The target is a DUF892 family protein from Flavobacterium sp., with the sequence: MITTKNNQPNQNKTDNSFQKHIESKNCNAFLDELIDIYNSEKNLNVTLPEMIKNAHDTETEKALTTHLKFTQEHIKRLEDFFVSINQPVN

The starting binder is a nanobody, numbered sequentially along its chain: QVQLQESGGGLVQPGGSLRLSCAASGSLLSFSLLGWYRQPPGKQREWVATIDSLGIAIYADSVKGRFAISRDNAKNTVYLQMNDLKPEDTAVYYCNAISVSSDSWGQGTQVTVSS

Co-folded model of the target and the binder:
Amino acid sequence: MITTKNNQPNQNKTDNSFQKHIESKNCNAFLDELIDIYNSEKNLNVTLPEMIKNAHDTETEKALTTHLKFTQEHIKRLEDFFVSINQPVN
Amino acid sequence: QVQLQESGGGLVQPGGSLRLSCAASGSLLSFSLLGWYRQPPGKQREWVATIDSLGIAIYADSVKGRFAISRDNAKNTVYLQMNDLKPEDTAVYYCNAISVSSDSWGQGTQVTVSS
């Protein structure tokens, strides 16, 4: 299980500056991980159609096609998330 | 050419658990997807789960929530944790590794779920 926790006191300006630094640092690491996942999913979206063409039997083709469908859904959810935080990747 | 060998099958009661292992003779990093399939008695082989190089996993509806696929790239091993087993999970389970250019299969391991 991945646990990421912000320390969240919203006290005075000094505390707010420290809290924003912590939140920015956590957000950058989290966003970097999501960008890596996004790039991997984009690459799989390109390679899966070729793997499907080369599949040796119907059950393998079904598995790859299902994985492609979920890959595309994951890409869309990631893109929607990045738009929602004003960090579009497209 | 990578060789795959499954292990960990056996007889288990309904509601029980088993963990299957699939050892590869070489690096798993050259494959786009790793997976598990099963062939129930008298039926065609059916897909169970796939996992990509970042650990993102997709499951057939019949096993979702009960089975978990994982990988250990350092040990060149793929796992299938099977929980809350049911008689309909009885099958020979096969490990598979797929890239654009290759498609490798193991020999299978028997799982029998019976009271």

All structures and effects on binding described here are computed, and none has been tested by experiment.

What happens when the nanobody's Leu33, in CDR1, changes to Arg? The modelled interaction gets weaker than in the starting design, which remains the reference. Leu33 rests against the target's Met51 and His67, whereas the Arg variant cannot be placed with confidence. A long, charged side chain is probably a poor match for this largely nonpolar patch.

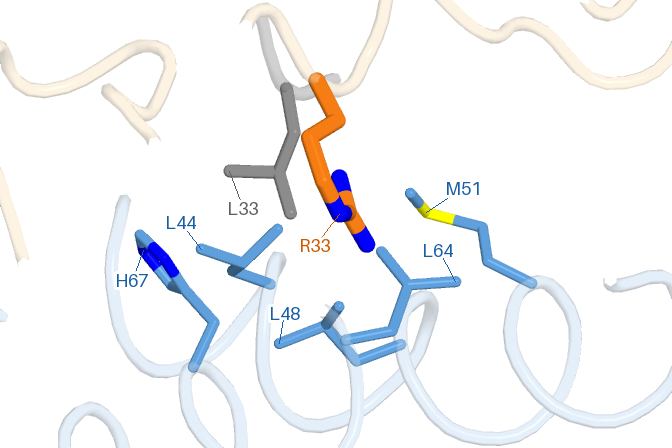
Leu33 to Arg is overlaid on the reference pose, with the old side chain gray, the new one orange and the target's Leu44, Leu48, Met51, Leu64 and His67 blue. The close-ups each come from a single predicted structure, whose polar contacts are dashed; the discussion ignores those that don't recur across predictions.

How does the binder respond to Ile56 to Tyr in CDR2 together with Val100 to His in CDR3? The pair weakens the modelled interaction. In the reference, Ile56 lies against the target's Glu41, while Val100 touches Glu50 and forms a backbone hydrogen bond with Asn54. The variant has no reliable pose. Both substitutions put a ring in place of a compact side chain, but their effects cannot be separated.

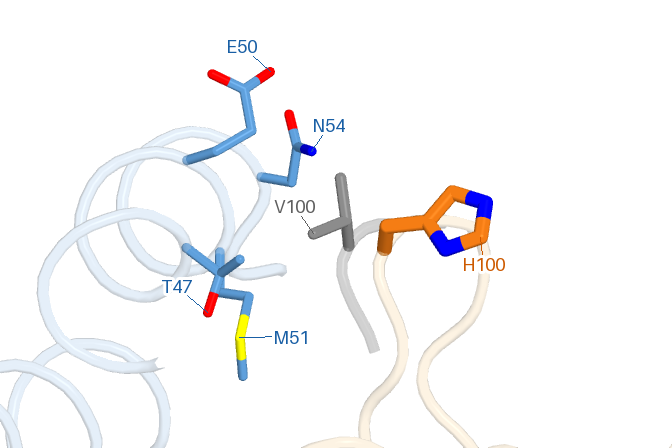
Val100 to His is superimposed on the reference pose near the target's Thr47, Glu50, Met51 and Asn54.

What does Asp52 to Phe do in CDR2? The modelled interaction becomes weaker. Asp52 sits close to the target's Glu41, so removing its negative charge might be expected to relieve repulsion. Yet the variant finds no dependable placement, suggesting that the bulky ring, or the loss of a polar group, outweighs any such relief.

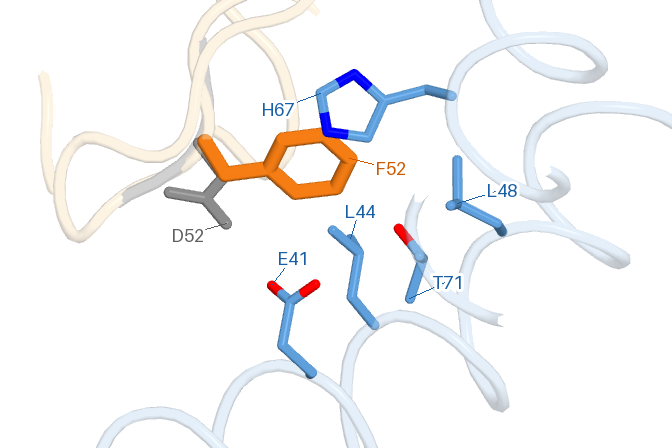
Asp52 to Phe appears on the reference pose with the target's Glu41, Leu44, Leu48, His67 and Thr71.

And if the binder's Ile58, also in CDR2, changes to Tyr? The result is a weaker modelled interaction. Ile58 nestles against the target's His67 and Phe70. Tyrosine can in principle stack with such rings, but this variant's position is uncertain, and there may be too little room for it.

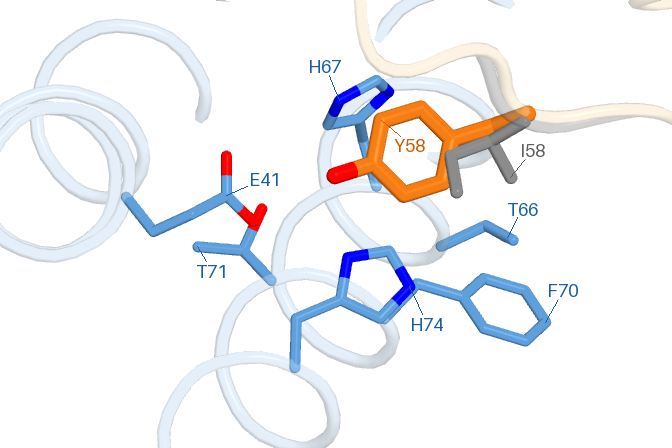
Ile58 to Tyr is laid over the reference pose beside the target's Thr66, His67, Phe70 and His74.

What comes of combining Phe31 to Pro in CDR1 with Ile56 to Val in CDR2? The modelled interaction gets stronger, and this variant becomes the reference. Phe31 has no consistent contact with the target, and Pro31 only grazes Asn43 and Met51. Position 56 moves from the target's Glu41 to His67.

Contacts shift elsewhere too. The binder's Leu33 gains the target's Leu64, Trp47 gains Lys62, and Asp52 gains Leu44. Meanwhile, Ser32 and Leu33 ease away from the target's Met51, and Tyr37 leaves Ala63. A stiffer CDR1 and a smaller CDR2 side chain may let the nanobody settle differently, though neither substitution can be credited alone.

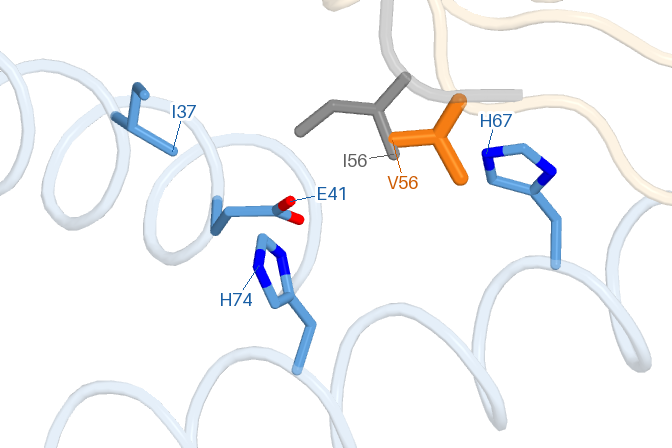
Ile56 to Val is shown with the target's Ile37, Glu41, His67 and His74.

With those substitutions in place, what follows from Pro31 to Leu? The modelled interaction becomes much weaker, and no trustworthy pose emerges. Pro31's faint contacts with the target's Asn43 and Met51 hardly account for so large a loss. The cause may lie in how a bulkier hydrophobic residue affects the shape of CDR1.

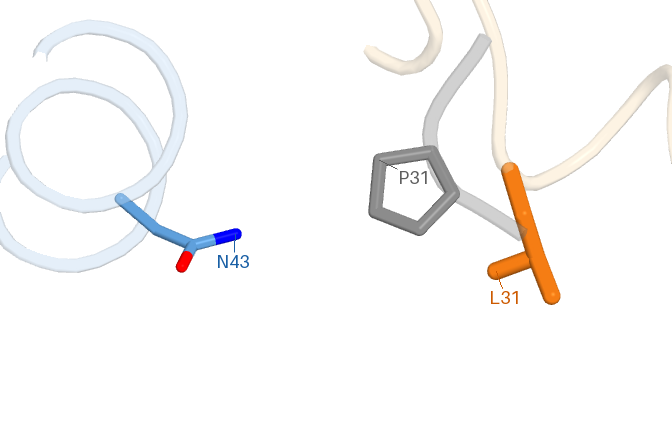
Pro31 to Leu is overlaid on the reference pose near the target's Asn43.

How do Leu33 to Phe and Ile58 to Thr fare together? They leave the modelled interaction weaker. In the reference, Leu33 meets the target's Leu64 and His67, and Ile58 meets Thr66, His67 and Phe70. The variant's arrangement is unresolved. Phe could crowd the first site, or Thr could be too polar for the second, and this pairing cannot distinguish the two.

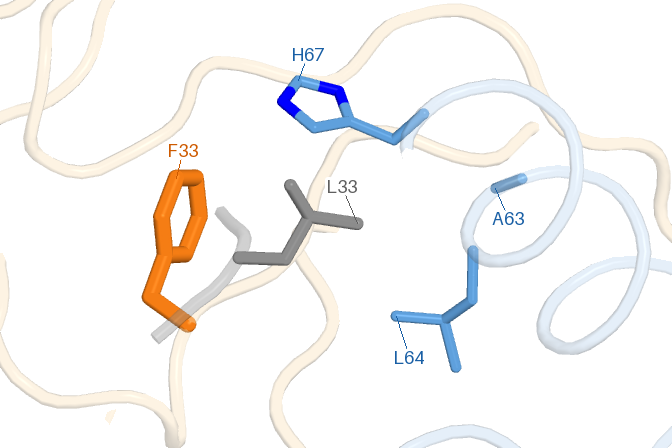
Leu33 to Phe is superimposed on the reference pose with the target's Ala63, Leu64 and His67.

What about Ile58 to Leu, which keeps the same atoms in a different arrangement? The modelled interaction weakens. Ile58's fit against the target's Thr66, His67 and Phe70 gives way to an uncertain pose. Isoleucine branches at the beta carbon, next to the backbone, while leucine branches one carbon farther out. Since size and hydrophobicity are nearly equal, shape is the likely difference.

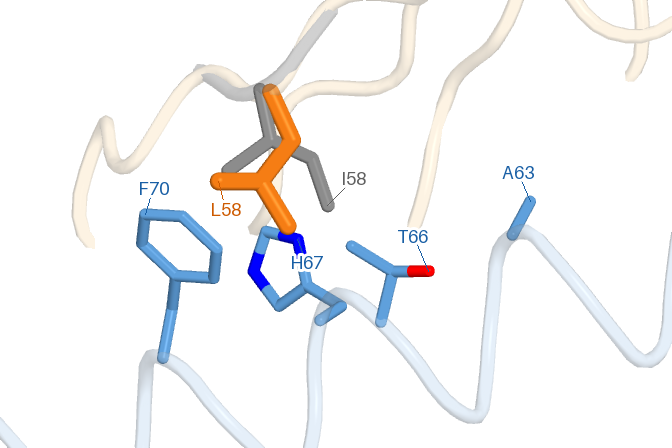
Ile58 to Leu is placed on the reference pose beside the target's Ala63, Thr66, His67 and Phe70.

What if Ile58 to Leu is accompanied by Val100 to Lys? Again the modelled interaction is weaker than in the reference. This time the nanobody adopts a different pose. Leu58 retains the target's Thr66 and His67 but exchanges Phe70 for Ala63. Val100's contact with Thr47 and its backbone hydrogen bond to Asn54 are replaced by Lys100 leaning on Asn43. Because Leu58 is unfavorable alone, the loss cannot be assigned to Lys100.

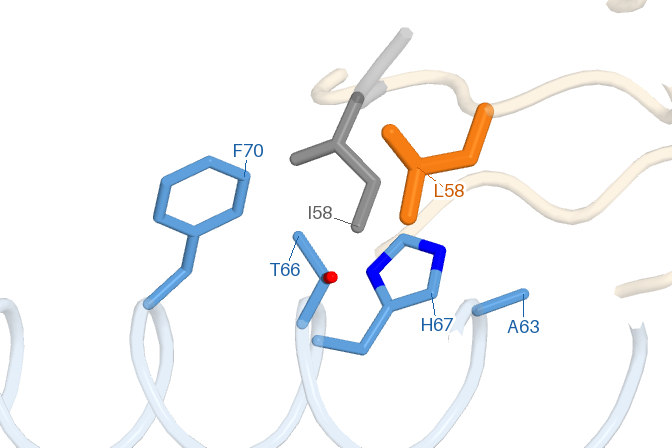
Ile58 to Leu is shown among the target's Ala63, Thr66, His67 and Phe70.

Moving along CDR3, what is the effect of Ile98 to Phe? The modelled interaction gets far weaker. Ile98 tucks against the target's Thr60 and Leu64, while the Phe variant has no convincing placement. A broad, rigid ring probably cannot occupy the space that suits the smaller aliphatic side chain.

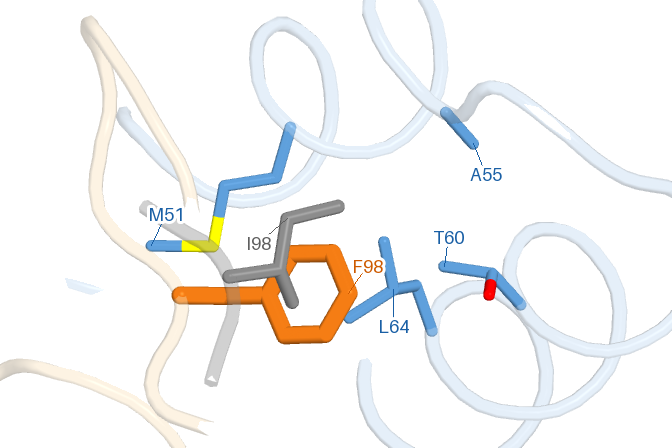
Ile98 to Phe is shown with the target's Met51, Ala55, Thr60 and Leu64.

How does Ser32 to Asp play out in CDR1? It greatly weakens the modelled interaction, leaving the pose in doubt. Ser32 only brushes the target's Met51, so lost packing explains little. More plausibly, a carboxylate is costly beside this nonpolar surface, where it would give up water without finding a positive partner.

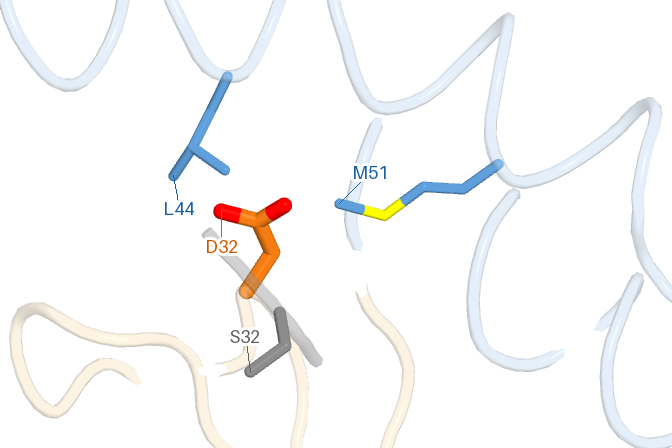
Ser32 to Asp is laid over the reference pose near the target's Leu44 and Met51.

What does the binder make of Ile58 to Val? The modelled interaction grows stronger, and Val58 is carried into the new reference. It touches the same target residues as Ile58, namely Thr66, His67 and Phe70, so the contacts alone do not explain the gain. Valine keeps the beta branch while shedding one carbon. Taken with the Tyr and Leu results, this suggests a tight site that prefers a compact, beta-branched side chain. Thr has that shape too, but it is polar and appears only alongside another substitution.

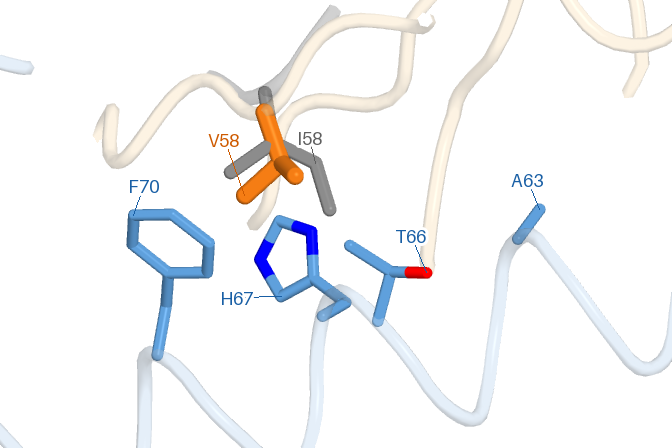
Ile58 to Val is shown against the target's Ala63, Thr66, His67 and Phe70.

What happens with Ser53 to Trp in CDR2? The modelled interaction turns much weaker. Ser53 has no regular partner on the target, whereas Trp53 reaches Leu44, Thr47 and Met51. These added contacts do not explain the decline. Perhaps accommodating the large ring strains the loop or the surrounding fit; touching more of a target need not mean fitting it better.

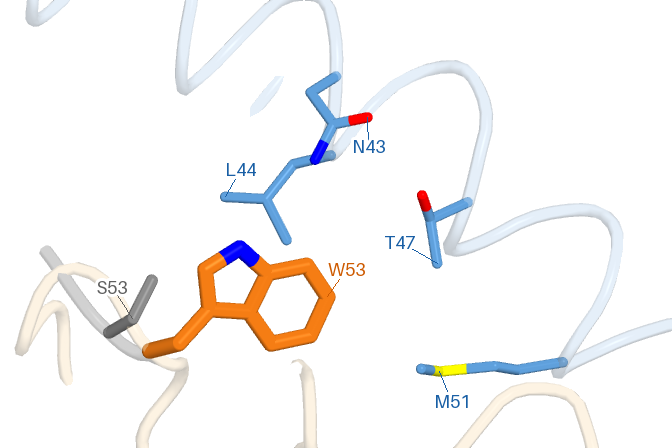
Ser53 to Trp is shown with the target's Asn43, Leu44, Thr47 and Met51.

Back in CDR1, where does Leu33 to Ile lead? It leads to a stronger modelled interaction, and Ile33 joins the reference. At this stage Leu33 rests only on the target's His67, but Ile33 engages the hydrophobic cluster of Leu48, Met51 and Leu64. Nearby, the binder's Thr50 gains packing and a backbone hydrogen bond with the target's His67, while Asp52 loses its hydrogen bond to that residue. The binder's Leu54 also picks up the target's Leu44. Moving the branch point seems to direct the side chain toward nonpolar partners, without the charge of Arg or the bulk of Phe.

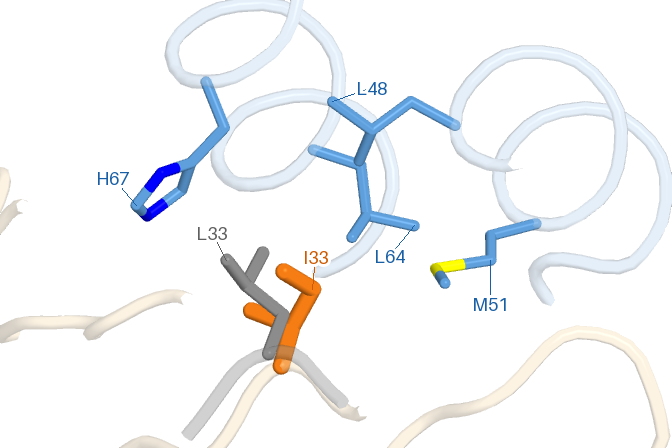
Leu33 to Ile is shown among the target's Leu48, Met51, Leu64 and His67.

What difference does Pro31 to Asn make? The modelled interaction stays about the same, so the reference keeps Pro31. Proline now lies against the target's Leu44, whereas Asn31 just skims Met51. Elsewhere, the binder's Thr50 gains the target's Ala63, and Ile98 gains Asn54 and Ala55, which may offset that loss. Proline's rigidity therefore seems dispensable here. Both Pro and Asn are fairly small and common in turns, which may set them apart from Leu and the original Phe.

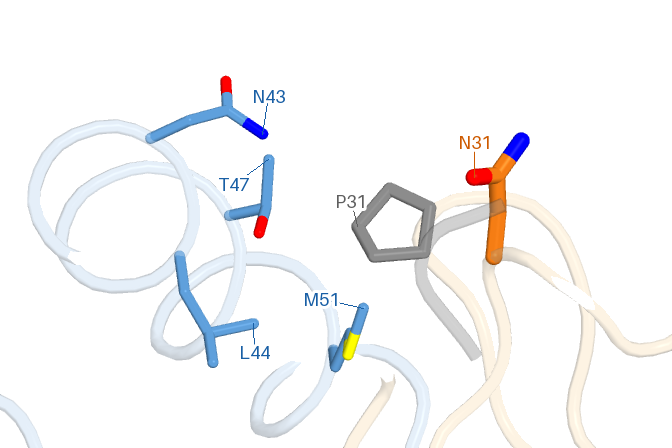
Pro31 to Asn is shown near the target's Asn43, Leu44, Thr47 and Met51.

How does Thr50 to Trp in CDR2 turn out? The modelled interaction is far weaker. Thr50 sits against the target's His67 and hydrogen bonds with it, including through a backbone contact. With Trp, the nanobody cannot be reliably positioned. The substitution removes a hydroxyl and adds a large ring at close quarters, probably disrupting both the bonding and the fit.

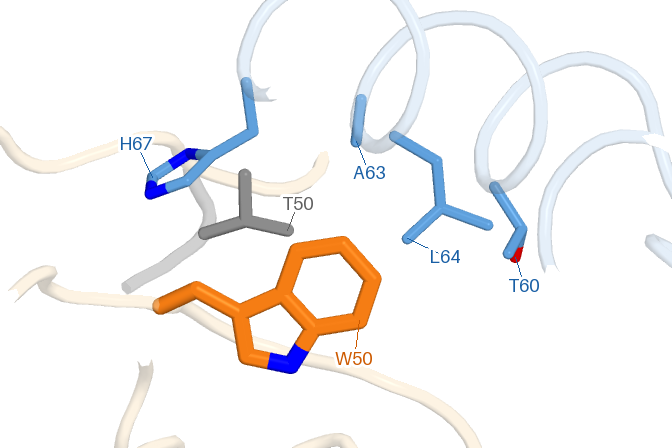
Thr50 to Trp is overlaid on the reference pose with the target's Thr60, Ala63, Leu64 and His67.

The best design overall carries Phe31 to Pro, Leu33 to Ile, Ile56 to Val and Ile58 to Val. Its modelled interaction is much stronger than that of the starting nanobody, and its interface is predicted with confidence. Its sequence is: QVQLQESGGGLVQPGGSLRLSCAASGSLLSPSILGWYRQPPGKQREWVATIDSLGVAVYADSVKGRFAISRDNAKNTVYLQMNDLKPEDTAVYYCNAISVSSDSWGQGTQVTVSS

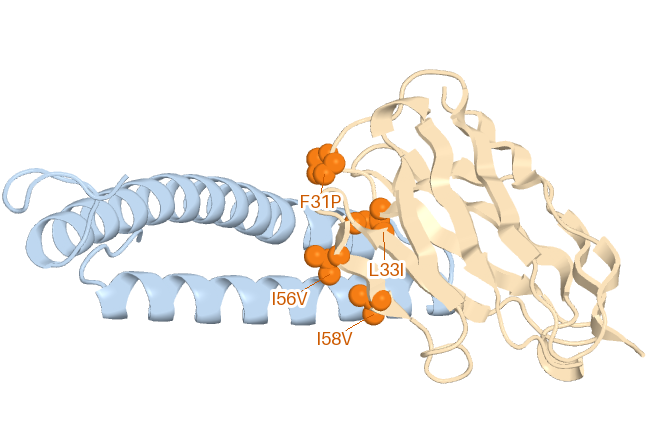
The whole final complex has the target in pale blue, the binder in pale orange and the side chains that differ from the start as orange spheres.

Against this largely helical site, the predictions favor compact, beta-branched hydrophobic side chains. The binder's Ile33 fits the target's Leu48, Met51 and Leu64, while Ile98 covers Met51, Thr60 and Leu64. Val58 suits the target's Thr66, His67 and Phe70. Val56 ends up against the target's His74 and Val100 against Thr47 and Met51, although neither position is varied alone. Around the target's His67, the predictions favor keeping the small, hydrogen-bonding Thr50 and the neighboring Asp52. Position 31 accepts Pro or Asn, and serine is preferred to the alternatives tried at 32 and 53.

Several unvaried binder residues complete the modelled interface. In the framework, Arg45 forms a salt bridge with the target's Asp57, Tyr37 meets Glu59 and Thr60, and Trp47 spans Glu59, Lys62, Ala63 and Thr66, with a backbone hydrogen bond to Glu59. In the loops, Leu54 rests on the target's Ser40, Glu41 and Leu44, and Asp103 on His56.

The predictions argue against large aromatic rings at binder positions 50, 52, 53, 58 and 98, against Asp at 32 or Arg at 33, and against Leu at 31 or 58. They favor refining the shape of modest side chains over adding bulk.